The starting design was a 122-residue nanobody modelled against a threonine-phosphate decarboxylase from Pseudomonadota. It lay across two helices of the target, gripping one with all of its complementarity-determining regions (CDRs) and reaching the other with CDR2. Every gain, loss and unchanged result described here, like every structure, was estimated by computation rather than measured. Residues are numbered sequentially along each chain, not by an antibody scheme.

Target: MLADRPAQHLQRQRLLIDSARLQQLLTVNGLEPSGGCALFQRVELANAAQLHGFLAERGVLVRLFNTPPGIRFGLPADEPGWQRLARGLSDFQQRYK

Starting nanobody: QVQLVESGGGSAQPGGSLRLSCAVSGSDLSNGIVGWFRQAPGKQRELVARILLDFGVTNYADSVKGRFTISRDNGWNTVYLQSNSLKPEDSAVYYCNVRLTPLATLRTYDYWGQGTQVTVSS

The binder's I33, L52 and V57 gathered around the target's V28, while its F55 bridged the two helices and its D54 formed a salt bridge with the target's R21. The target's Q24 made hydrogen bonds with CDR1 and CDR3, and its Q93 and K97 with the end of CDR2. This design was the initial baseline, and each mutant was made from, and compared with, the baseline then current.

R99K, in CDR3, left predicted affinity about the same. Like arginine, lysine made a backbone hydrogen bond to the target's Q24, and it also rested against the target's T27. The two long, positive side chains appeared interchangeable, and arginine stayed.

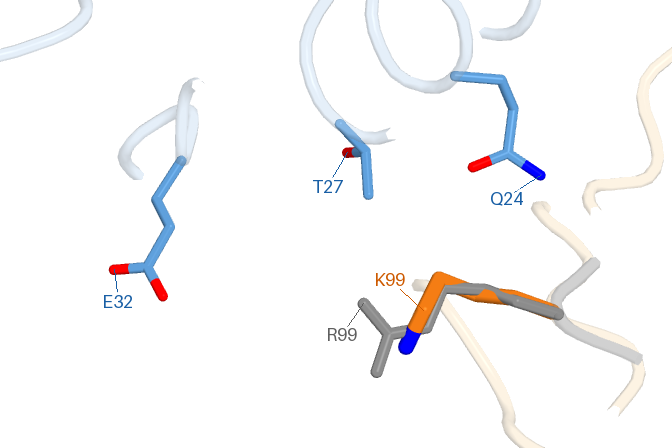
R99K beside target Q24, T27 and E32, with the old side chain in gray, the new one in orange and target residues in blue. These views use one predicted model apiece and draw its polar contacts as dashes; the description keeps to bonds found in a majority of the models.

R99T was predicted to destabilize the complex. The backbone bond to the target's Q24 disappeared, leaving only a glancing contact. Threonine branches close to the main chain and may have disturbed the local conformation that the bond required.

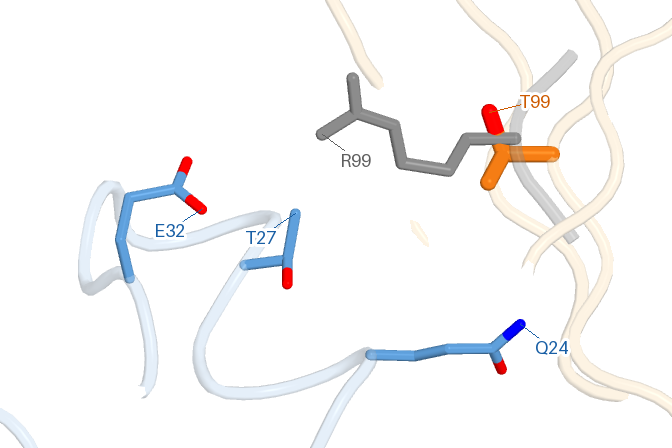
R99T with target Q24, T27 and E32.

Further along CDR3, L106F came out behind in the prediction. Leucine had lain against the target's S19 and made a backbone hydrogen bond to its Q23. Phenylalanine exchanged these for contact with the target's L16, and the binder's T101 stopped packing against target Q24, suggesting that the ring had displaced the loop.

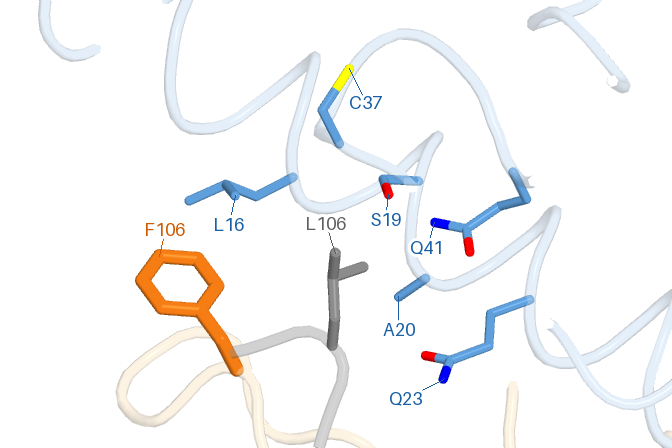
L106F among target L16, S19, A20, Q23, C37 and Q41.

Predicted affinity was also lower for L106Y. Tyrosine reached the target's L16 and hydrogen-bonded to its S19, but the bond to target Q23 was gone. Target Q24 also lost its bond with the binder's N31 and its packing with the binder's T101. Both aromatic replacements thus seemed to cost more nearby than they gained locally.

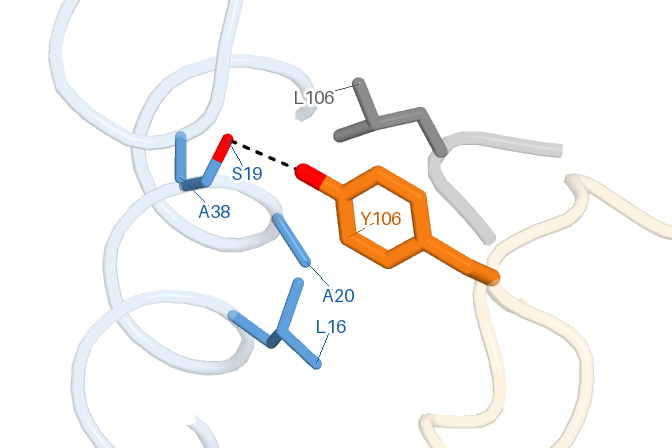
L106Y with target L16, S19, A20 and A38, the old binder laid onto the new pose.

I33D, in CDR1, was predicted to be severely damaging. Isoleucine had covered the target's Q24, T27 and V28, whereas with aspartate no reliable binding arrangement emerged. Burying a charge against this uncharged patch was probably costly.

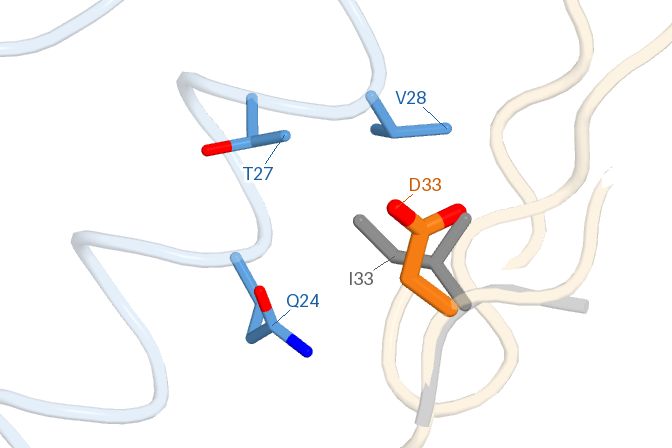
I33D, laid onto the earlier pose, with target Q24, T27 and V28.

L52I, in CDR2, was predicted to destabilize the complex greatly. Leucine had nestled among the target's Q24, L25 and V28, but its isomer could not be placed on the target with confidence. Since the two are similar in size and hydrophobicity, the position of the branch was the likely cause.

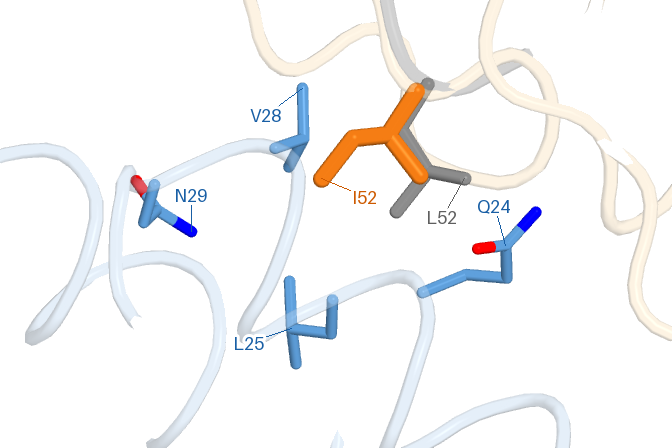
L52I, laid onto the earlier pose, with target Q24, L25, V28 and N29.

F55V fell far behind in the prediction. Phenylalanine had spanned R21 and L25 on one target helix and W82, Q83 and A86 on the other. With valine the docking became uncertain, plausibly because the side chain was too short to bridge them.

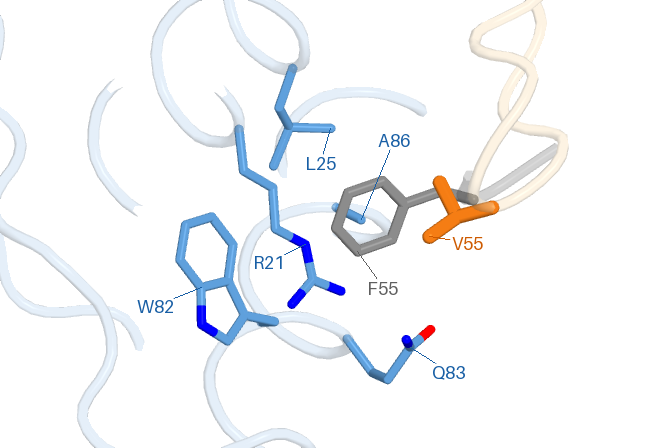
F55V with target R21, L25, W82, Q83 and A86.

For the neighbouring D54N, predicted affinity was much lower. Aspartate had paired with the target's R21, and the asparagine mutant gave no dependable model of the complex. The amide keeps nearly the same shape without the charge, which pointed to the salt bridge as an anchor.

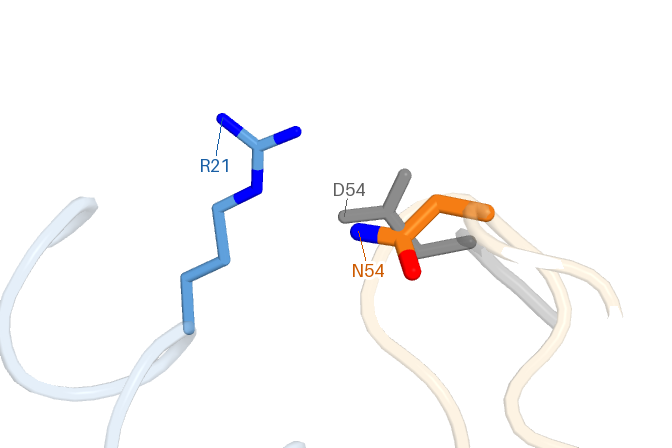
D54N beside target R21.

N31I, in CDR1, was predicted to be damaging. Asparagine had made a backbone hydrogen bond to the target's Q24, which isoleucine merely grazed. The binder's R50 and T101 also lost their packing against target V28 and Q24, respectively. A side chain can influence where its own backbone lies, and this one may have unsettled the loop.

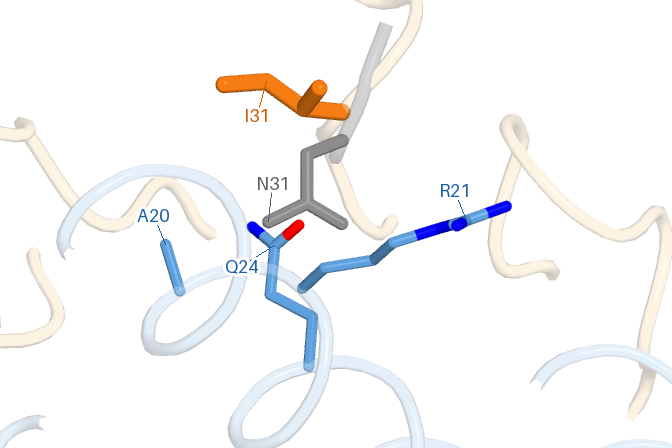
N31I with target A20, R21 and Q24.

R99N was predicted to stabilize the complex. Asparagine kept arginine's backbone bond to the target's Q24 and added a side-chain hydrogen bond to the same residue, although the binder's L106 lost its packing against target S19. The small amide apparently offered a polar partner at the right distance, which arginine, lysine and threonine had not. This mutant became the baseline.

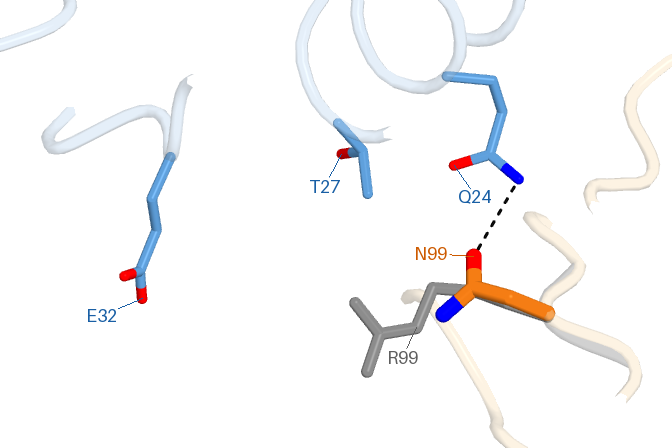
R99N with target Q24, T27 and E32.

I33N came out far behind this baseline in the prediction. Of isoleucine's target partners, Q24, T27 and V28, asparagine kept only V28, and the nanobody shifted. The binder's R50 left target T27 and V28 to bond with N29 and Q93, and its L52 lost contact with target Q24. Together with I33D, this suggested a need for nonpolar bulk here, beyond the mere absence of charge.

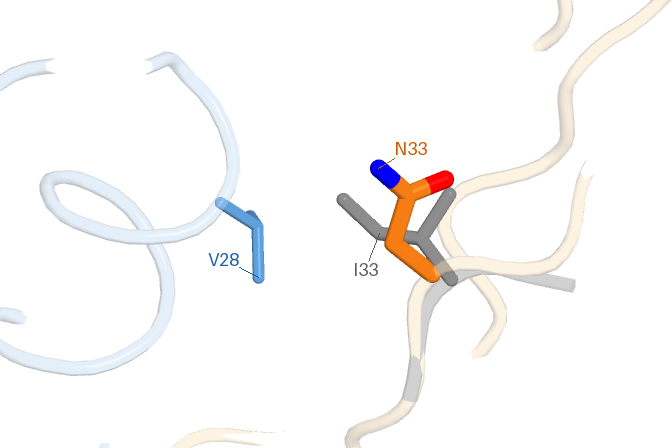
I33N with target V28, the old binder laid onto the new pose.

F55Q was predicted to be strongly destabilizing. The ring's contacts across both target helices gave way to an uncertain placement of the binder. Glutamine has more reach than valine, but its polar tip was presumably a poor match for the target's L25 and A86.

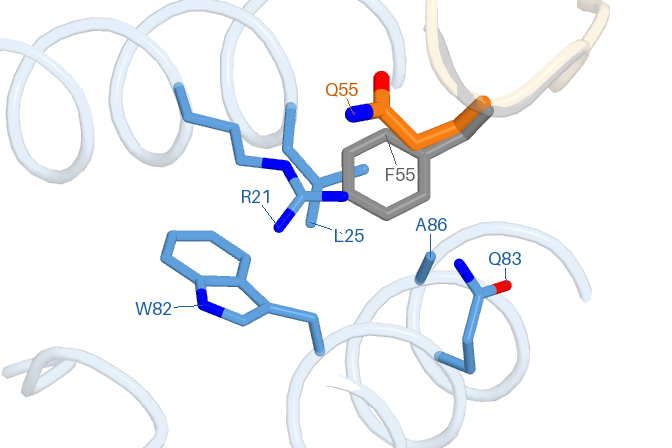
F55Q, laid onto the earlier pose, with target R21, L25, W82, Q83 and A86.

Predicted affinity dropped sharply with R50V, in CDR2. Arginine had hydrogen-bonded to the backbone of the target's T27 and leaned on its V28, while valine yielded no convincing binding mode. It lacks both arginine's length and its hydrogen-bond donors, and either loss could have mattered.

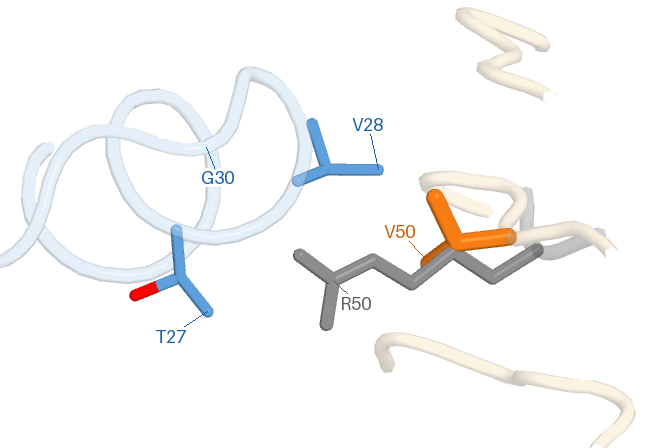
R50V, laid onto the earlier pose, with target T27, V28 and G30.

F55L was predicted to be advantageous. Leucine kept phenylalanine's contacts with the target's R21, L25 and A86 but gave up W82 and Q83, and the binder's V57 lost contact with target S90. The contacts alone did not explain the gain. Perhaps leucine, longer than valine and less polar than glutamine, bridged the helices with less strain than a ring. It joined N99 in the baseline.

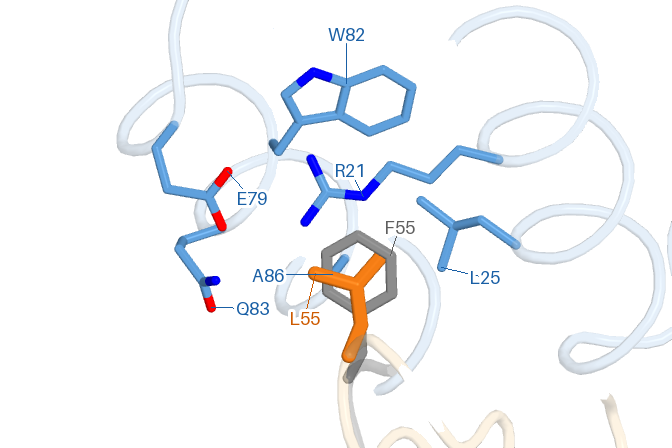
F55L among target R21, L25, E79, W82, Q83 and A86.

L55P was predicted to destabilize the complex severely. Leucine's packing against the target's R21, L25 and A86 was replaced by no well-defined arrangement. Proline is short and restricts the backbone, so it may have both vacated the site and bent CDR2.

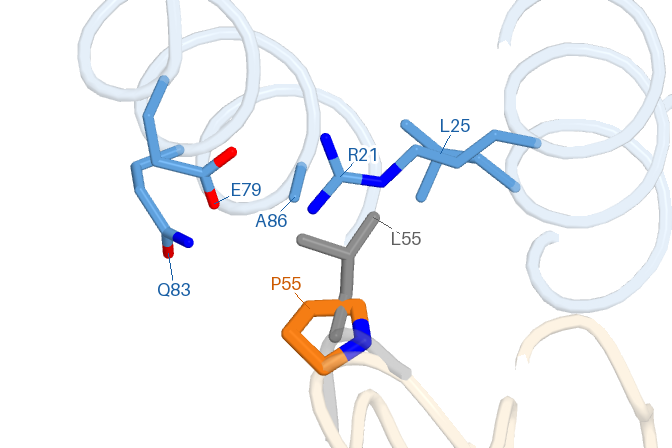
L55P, laid onto the earlier pose, with target R21, L25, E79, Q83 and A86.

P102I, in CDR3, was predicted to be tolerated. Neither residue touched the target consistently, which probably explained the indifference, although the binder's N31 and T108 lost packing against target Q24 and Q23, respectively. Proline was retained.

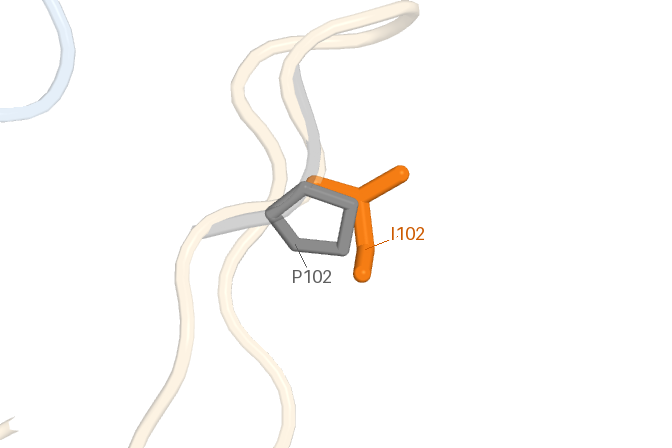
P102I, with no target residue close enough to be drawn.

T101V made little difference to predicted affinity. Valine kept threonine's packing against the target's A20 and Q24, lost the hydrogen bond to Q24 and reached Q23. Elsewhere, the binder's D62 gained a salt bridge with target K97, and its T108 left target Q23. The hydroxyl therefore seemed dispensable, or its loss was offset, and the baseline stood.

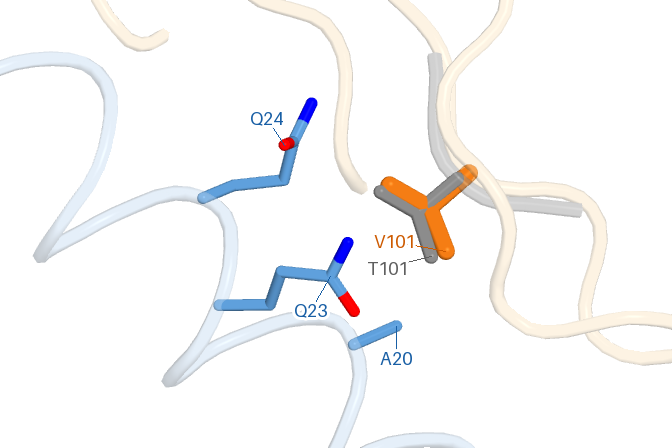
T101V with target A20, Q23 and Q24.

L103Y came out level with the baseline in the prediction. Tyrosine preserved leucine's contacts with the target's L16 and I17, and both packed against and hydrogen-bonded to its Q13. The salt bridge between binder D62 and target K97 appeared again, and the binder's T108 traded packing for a hydrogen bond with target Q23. This edge evidently had room for a ring, but the added contacts brought no clear predicted benefit, and leucine stayed.

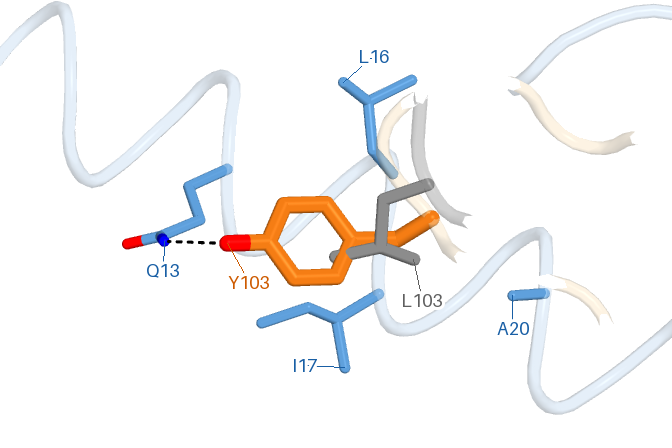
L103Y with target Q13, L16, I17 and A20.

With L55Y, predicted affinity was far lower. Tyrosine kept leucine's target partners, reached W82 and Q83 as phenylalanine had, and hydrogen-bonded to R21. However, the nanobody shifted, so that its N31 lost both its bond and its packing with target Q24, and its I33 left target T27. Since phenylalanine had been accommodated, the extra hydroxyl may have levered CDR1 out of place.

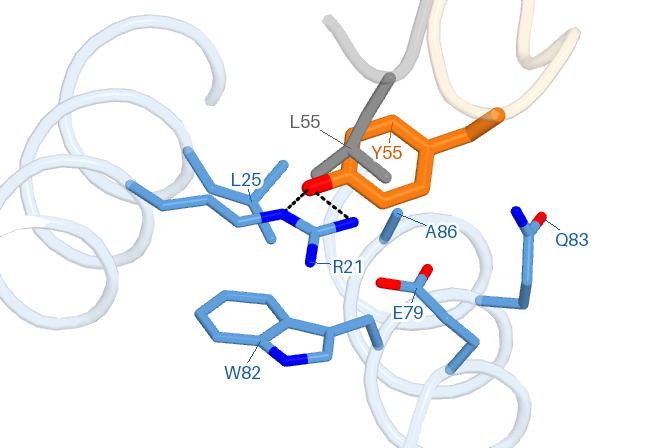
L55Y with target R21, L25, E79, W82, Q83 and A86.

The best design overall was F55L+R99N, which came out far ahead of the starting nanobody in the prediction and had a confidently modelled interface.

Final nanobody: QVQLVESGGGSAQPGGSLRLSCAVSGSDLSNGIVGWFRQAPGKQRELVARILLDLGVTNYADSVKGRFTISRDNGWNTVYLQSNSLKPEDSAVYYCNVNLTPLATLRTYDYWGQGTQVTVSS

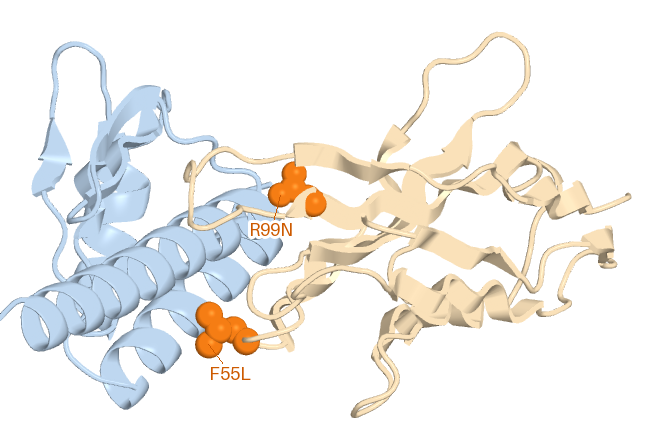
The final complex, with the target in pale blue, the binder in pale orange and the side chains changed by F55L+R99N as orange spheres.

Against this target, the predictions favored a closely fitted nonpolar core over its Q24, L25, T27 and V28, supplied by the binder's I33 and L52. Between the helices, they favored a medium-sized nonpolar residue at binder position 55, with leucine ahead of phenylalanine. Around the core, they favored a negative charge at binder position 54 facing target R21, a long arginine at 50 beside target V28, and asparagines at 31 and 99 hydrogen-bonding to target Q24. Binder positions 101 to 103 accepted the replacements tried, without predicted gain.

The predictions disfavored polar residues at binder position 33, branching next to the backbone at 31, 50, 52 and 99, short or polar-tipped side chains at 55, and aromatic rings at 106. Above all, they favored side chains that fitted without disturbing their neighbours over those that simply touched more of the target.